Target, a HutD/Ves family protein from Gluconobacter wancherniae: MSATIGPLEDFPAQPWRNNRGMTREIAVRSSSTGLLWRISLAQIDQDGPFSSFPGLTRHLALASSGTIVLENMEHRTVSVLSSLGDTVCFSGNDDIEGRCQGEKVRAFNLIARADVSAELVAYHQITHFAKSEAIFLLPVHGDWKLSISPTILRSGMVAQLLGHSTEITITPLSEAAVLIAAVIP

Starting minibinder, 89 residues: MDFSDEDASIYYLQFTREGLVLILAPGDEFIILFPNRDSPDFEERKEQVLEEISEFVDSYLIELTEEQKEFFKDYLKNYFEKYINGDLQ

Modelled complex:
Amino acid sequence: MSATIGPLEDFPAQPWRNNRGMTREIAVRSSSTGLLWRISLAQIDQDGPFSSFPGLTRHLALASSGTIVLENMEHRTVSVLSSLGDTVCFSGNDDIEGRCQGEKVRAFNLIARADVSAELVAYHQITHFAKSEAIFLLPVHGDWKLSISPTILRSGMVAQLLGHSTEITITPLSEAAVLIAAVIP
Amino acid sequence: MDFSDEDASIYYLQFTREGLVLILAPGDEFIILFPNRDSPDFEERKEQVLEEISEFVDSYLIELTEEQKEFFKDYLKNYFEKYINGDLQ
Repeated sequence: MSATIGPLEDFPAQPWRNNRGMTREIAVRSSSTGLLWRISLAQIDQDGPFSSFPGLTRHLALASSGTIVLENMEHRTVSVLSSLGDTVCFSGNDDIEGRCQGEKVRAFNLIARADVSAELVAYHQITHFAKSEAIFLLPVHGDWKLSISPTILRSGMVAQLLGHSTEITITPLSEAAVLIAAVIP
Repeated sequence: MDFSDEDASIYYLQFTREGLVLILAPGDEFIILFPNRDSPDFEERKEQVLEEISEFVDSYLIELTEEQKEFFKDYLKNYFEKYINGDLQ
């Protein structure tokens, strides 16, 4: 298994067409028939719509302080993410409006075909991951230890664990630590 | 869907400051350099990327049928266009 740990700055920030935010693409898995899954980190500077991803499921986690309100215009529902690591899951076909509550926010995104067994979950304690095709670890508060590397995972970094792996353990190094994991089994 | 057994046509894409890396297997990767947005020749390099995508698919993904190659070229070019235009939000 290959592990890569590095700063988020290694992934270029691409401004959105409307200039209301930017996205760092972290990883994309594709087949000859299209997109399988995508991992990205968004900075949302102003209220605005999210892009459509037809036929896919979108998972989103709050990766910064602040609050983001997601209005699903299709189903007329509202999701409020106000705690670090709060997550929501919705169809990529849905018409979503994102609203910032007075400050810029970051969101960790996992977008996948429905038949890809993918999860986006925030962790606060020692956690063990079984063998997986891919694991992406985003520490968003506090420092974390990763069992297969001497490198301390700190805010501003992302770890990419690709291919067949042995069991992986993450361990918080402070009481209030938060880490968001995207897991493709 | 299980990633392990039926993924012969599956490619891992990694975005870097210098471009897109397509990983076909351990130790087998191809790099397509994306243009720097601030470069004065940005538009010319965008066109070069589209040509490189076509060349890569046609020349290196020999296991794909001609129909699959045409679909995958269109997919990659569309993804690149959305990326460079800021349409992946």

The binder's first strand pairs with the target's, Y11 and L13 making backbone hydrogen bonds to target S30 and V28. Its second helix lays aromatic side chains along target E25, V28 and the S30–L35 stretch, and its C-terminal tail reaches target W16, R17, R38 and S51. All structures and changes in binding here come from computation, with nothing measured.

Round 1 makes two substitutions, D28→E and Q89→N. Once they are adopted, the binder is predicted to bind about as before. Binder position 28 has no steady contact either way. The shorter N89 keeps the tail on target W16 and S51 and adds packing on F50, without evident benefit. The starting design remains the parent.

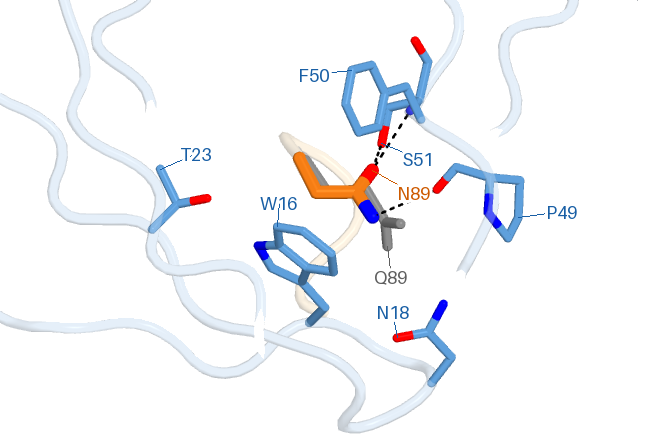
Q89→N near target W16, F50 and S51, with the old side chain gray, the new one orange and target residues blue. Throughout, dashed lines are the polar contacts of just the one model drawn; the description keeps to bonds found in a majority of the models.

Round 2 combines I10→S, R17→K, Y79→F and L88→M, which make for a worse predicted binder. In the parent, I10 packs on target R29 and L36, R17 bonds to the target's E9 backbone, Y79 bonds to target E25, and L88 rests on target F53. Phenylalanine lacks the hydroxyl for the E25 bond, but the variant has no reliable pose and no single cause can be assigned.

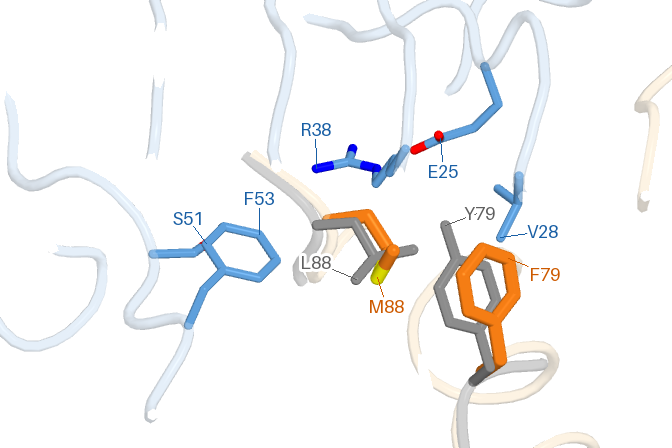
L88→M and Y79→F beside target E25, V28, R38 and F53.

Carrying F3→W, L13→T, Y79→F and N85→L in round 3, the binder is expected to attach far less firmly. Binder F3 and N85 have little or no contact, while L13 and Y79 both pack on target V28. Shrinking one and removing the other's hydroxyl may weaken that patch, though the placement is too uncertain to tell.

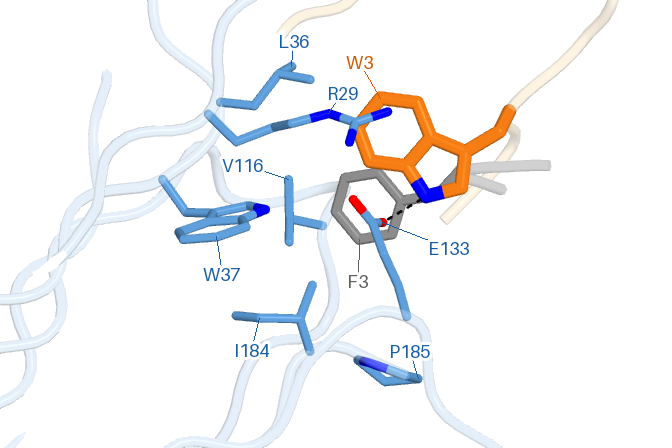
F3→W near target R29, L36, V116 and E133.

Assuming the binder acquires S9→A, Q14→K, F15→A and Q89→N in round 4, the modelled complex is about as stable as before. Binder position 9 loses its backbone bond to target S32, and K14 makes no steady contact. A15 gives up target E25 and V28 for F11, binder L20 picks up E25, and N89 behaves as in round 1. Losses and gains may cancel, and the parent stays.

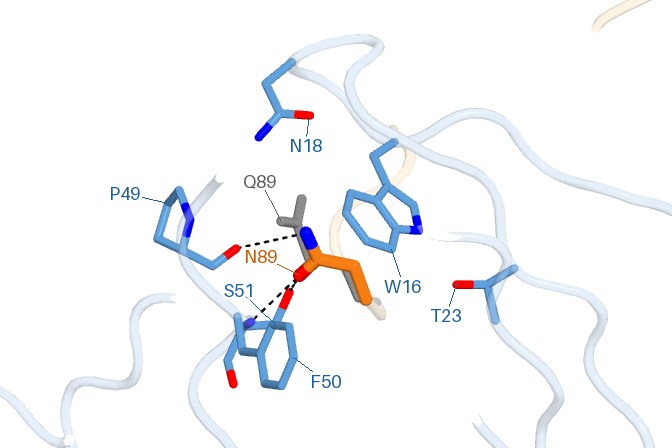
Q89→N among target W16, P49, F50 and S51.

Round 5 tests Y75→L alone, and the binder is predicted to bind far more loosely. The tyrosine, on the second helix, hydrogen-bonds to target S30 and packs on S30, G34 and L35. With leucine, no dependable pose emerges. A branched aliphatic side chain probably cannot cover this patch as a flat ring does.

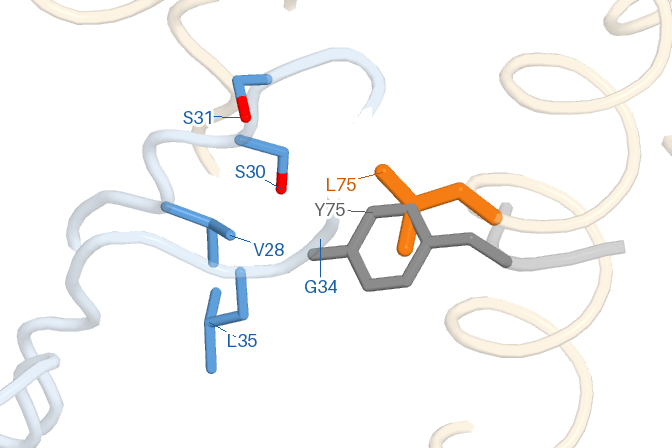
Y75→L against target S30, G34 and L35.

In round 6, L13→N with D87→N makes for a far worse computed binder. The first puts a small amide where leucine packs on target V28. The second removes the charge behind the tail's salt bridge to target R17. Either could matter, and the variant's position on the target is unresolved.

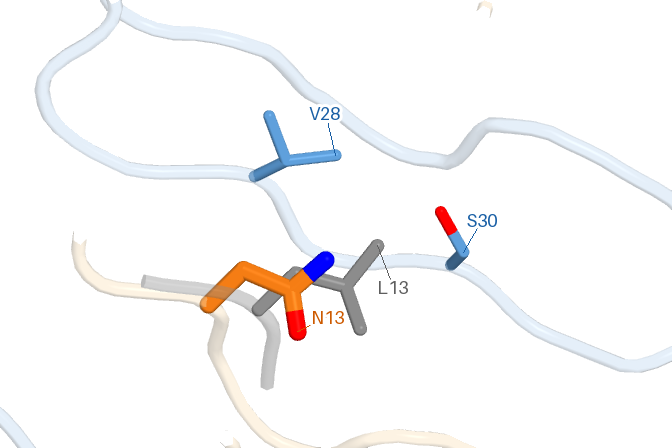
L13→N beside target V28 and S30.

Carrying Y11→I in round 7, the binder is predicted to attach far more firmly. Both residues make the same backbone bond to target S30, and binder F72 now packs on S30 too. Beta-branched isoleucine favors strand geometry and may steady the paired edge or let the helix settle closer, though the contacts alone hardly explain so large a gain. This variant becomes the parent.

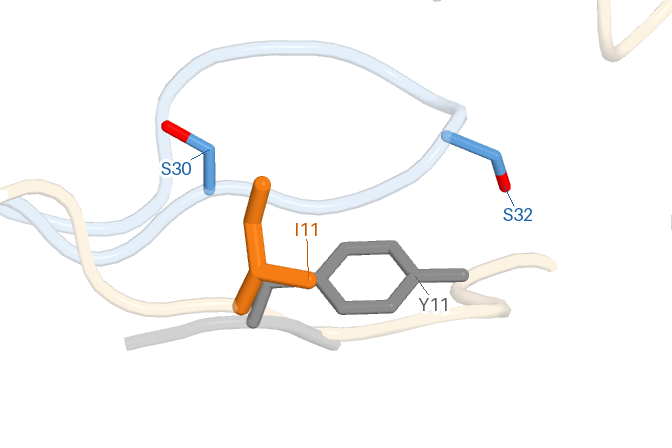
Y11→I near target S30 and S32.

With S9→E, Y75→T, Y79→E and D87→N in round 8, the complex is expected to be far less stable. The binder shifts to a different pose, with T75 on target T171, E79 on target I126, and no steady contact for E9 or N87. Two helix rings and the salt bridge disappear together, as do Y79's bonds to target E25 and R38. A glutamate would probably also be repelled by E25 in the original pose.

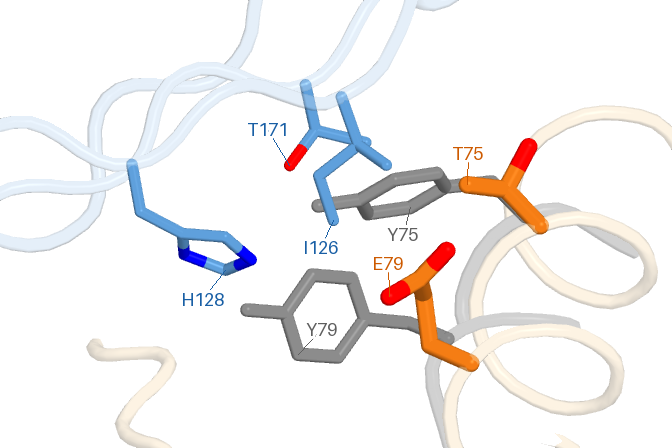
Y75→T and Y79→E near target I126, H128 and T171, with the old binder laid onto the new pose.

Once F3→Q and Y83→F are adopted in round 9, the binder is predicted to bind far more loosely. In this parent F3 packs on target V116, a contact glutamine does not keep. Binder F83 retains the tyrosine's contacts with target Q14 and E25. That points toward the loss of the N-terminal ring, although neither substitution is tested alone.

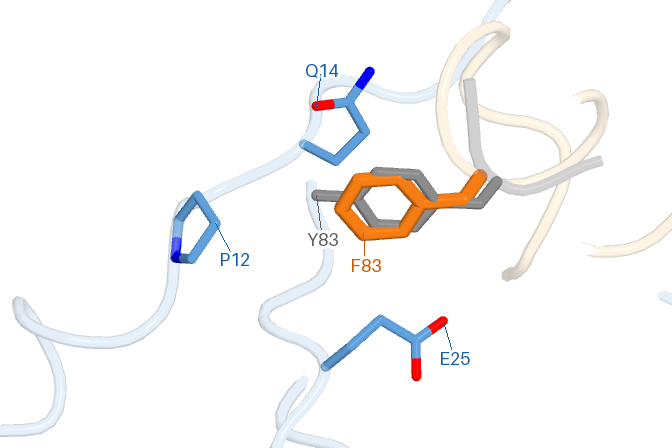
Y83→F beside target P12, Q14 and E25.

Round 10 tries D7→Q, which makes for a worse predicted binder. The aspartate, in the N-terminal loop, only grazes target S31, S32 and T33, and glutamine has no steady contact. Such faint contacts explain little; the negative charge may be useful near the target's arginines.

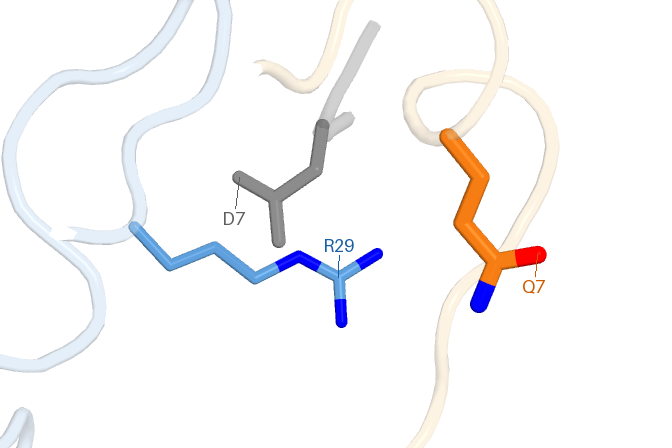
D7→Q near target R29, with the old binder laid onto the new pose.

Carrying L88→F in round 11, the binder is expected to attach less firmly. The ring still packs on target F53 and adds R38, but the residue's backbone bond moves from target R38 to W16, and binder Q89 stops packing on target S51. The extra bulk seems to displace the tail.

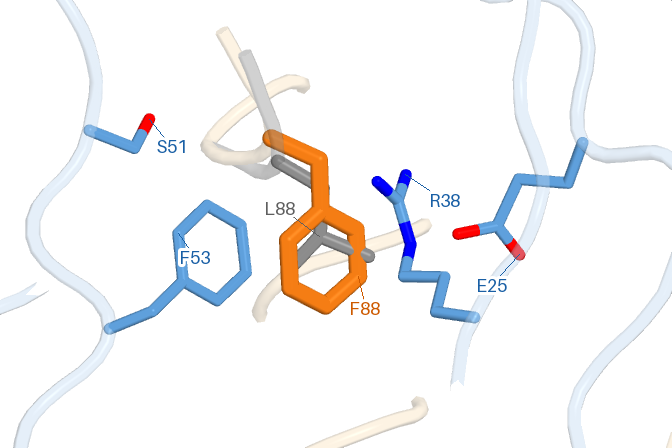
L88→F among target E25, R38, S51 and F53.

Assuming M1→F, D2→I, I84→L and L88→M in round 12, the modelled complex is far less stable. Neither new N-terminal residue makes steady contact. Binder L84 loses the backbone bond to target Q14, and M88 leaves target F53. Binder Q89 gains one bond to target S51 but loses its packing and backbone pairing there, along with its bond to P49. The tail appears to loosen, with no one substitution isolated as the cause.

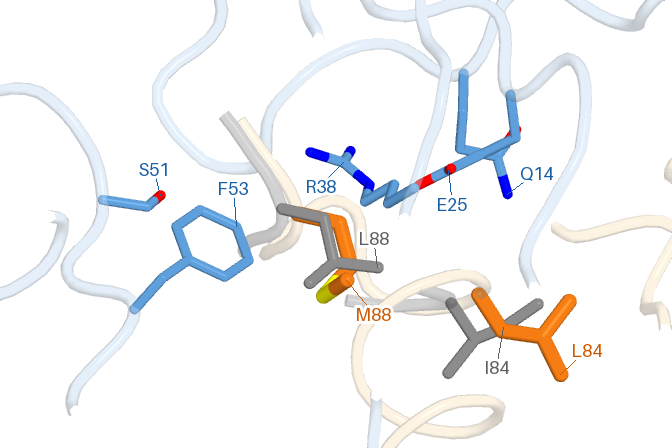
L88→M and I84→L near target Q14, R38, S51 and F53.

Round 13 brings A8→P, I10→S, L13→H and Q89→N, and with them the binder is predicted to bind more tightly. P8 has no steady contact. S10 trades packing on target R29 and L36 for a hydrogen bond to R29 and packing on S31. H13 keeps leucine's contacts with target V28 and adds a bond to S30, while N89 again reaches target F50. Binder Y12 and Q14 gain bonds to target E133 and Q160, respectively. The richer polar network along the strand is a plausible reason, but the credit is shared, and all four pass into the new parent.

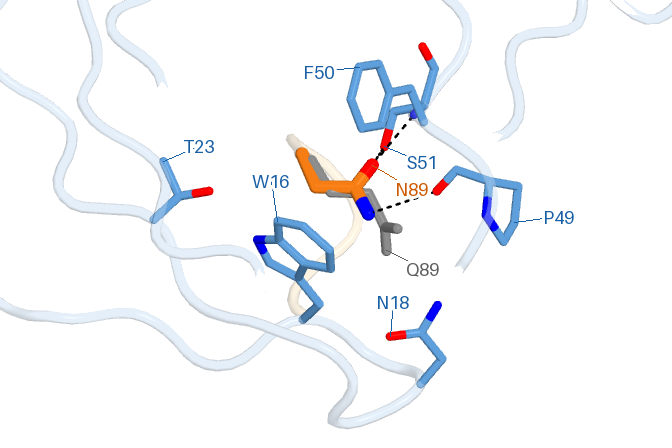
Q89→N beside target W16, F50 and S51.

In round 14, F71→I makes for a far worse computed binder. The phenylalanine, on the second helix, packs on the target loop at S32 and T33, and the isoleucine variant cannot be placed with confidence. Isoleucine is shorter and less suited to a helix, so it may fail to support that loop.

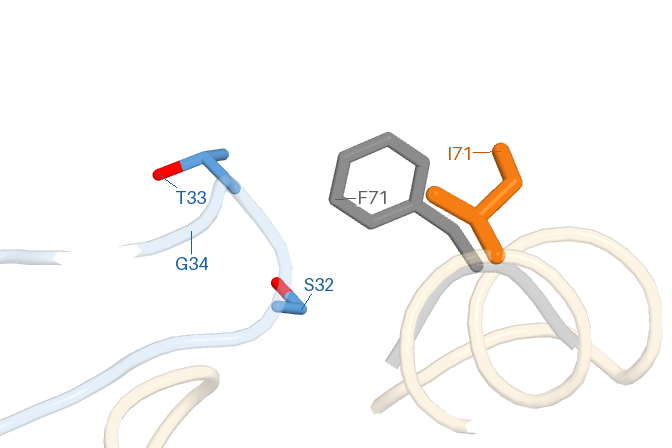
F71→I near target S32, T33 and G34, with the variant laid onto the parent's pose.

Carrying S9→G and Y75→F in round 15, the binder is predicted to attach more firmly. G9 gives up serine's bonds to target S32. F75 loses the bonds to target S30 and L35 but keeps all the ring's packing, which, set beside round 5, suggests that the ring matters more than the hydroxyl. Binder M1 now settles on target D115, V116 and P185, perhaps helped by glycine's flexibility. The two effects cannot be separated, and both substitutions join the parent.

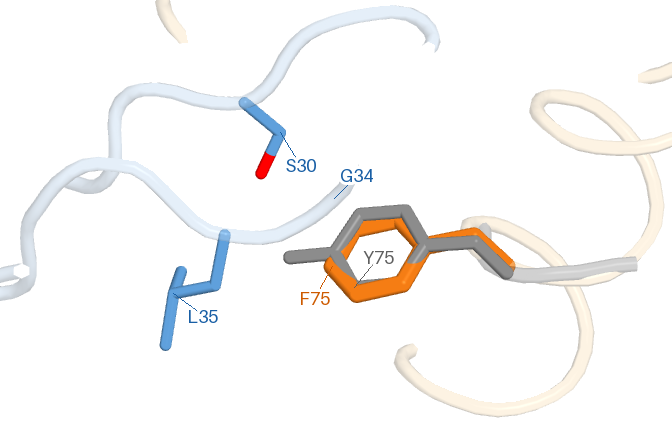
Y75→F against target S30, G34 and L35.

With D87→Q in round 16, the complex is expected to be far less stable. The aspartate forms a salt bridge with target R17 and a backbone bond to S51, and the glutamine variant has no trustworthy pose. Glutamine is both neutral and longer. Since both variants carrying N87 also fare badly, the charge is the likelier requirement.

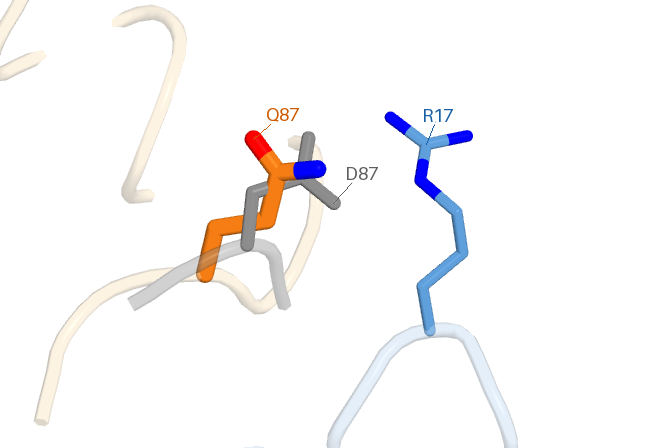
D87→Q near target R17, with the variant laid onto the parent's pose.

The best design is the round 15 variant, carrying A8→P, S9→G, I10→S, Y11→I, L13→H, Y75→F and Q89→N. It has a confidently modelled interface and is predicted to bind far better than the start.

Its sequence: MDFSDEDPGSIYHQFTREGLVLILAPGDEFIILFPNRDSPDFEERKEQVLEEISEFVDSYLIELTEEQKEFFKDFLKNYFEKYINGDLN

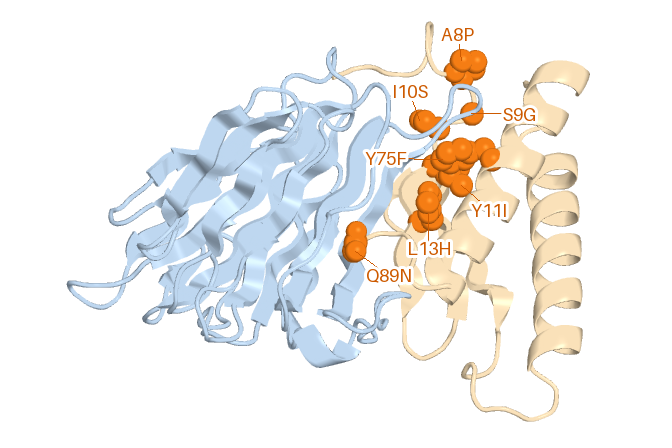
The whole final complex, with the target pale blue, the binder pale orange and side chains that differ from the start as orange spheres.

The predictions favor a binder strand paired with target V28–S30, with isoleucine at binder position 11. Polar partners for target R29, S30, E133 and Q160, supplied by binder S10, Y12, H13 and Q14, suit this edge as a group. On the helix, they favor aromatic rings at 71 and 75 against target S30–L35, with the hydroxyl at 75 dispensable. Binder Y79, bonded to target E25 and R38, is worth keeping, though it is never changed alone. The tail does best with D87 facing target R17, leucine at 88 on target F53, and either amide at 89 beside target S51. At the other end, D7 and probably F3 help. The changes to avoid are aliphatic replacements for the rings at 71 and 75, loss of the charge at 7 or 87, and extra bulk at 88.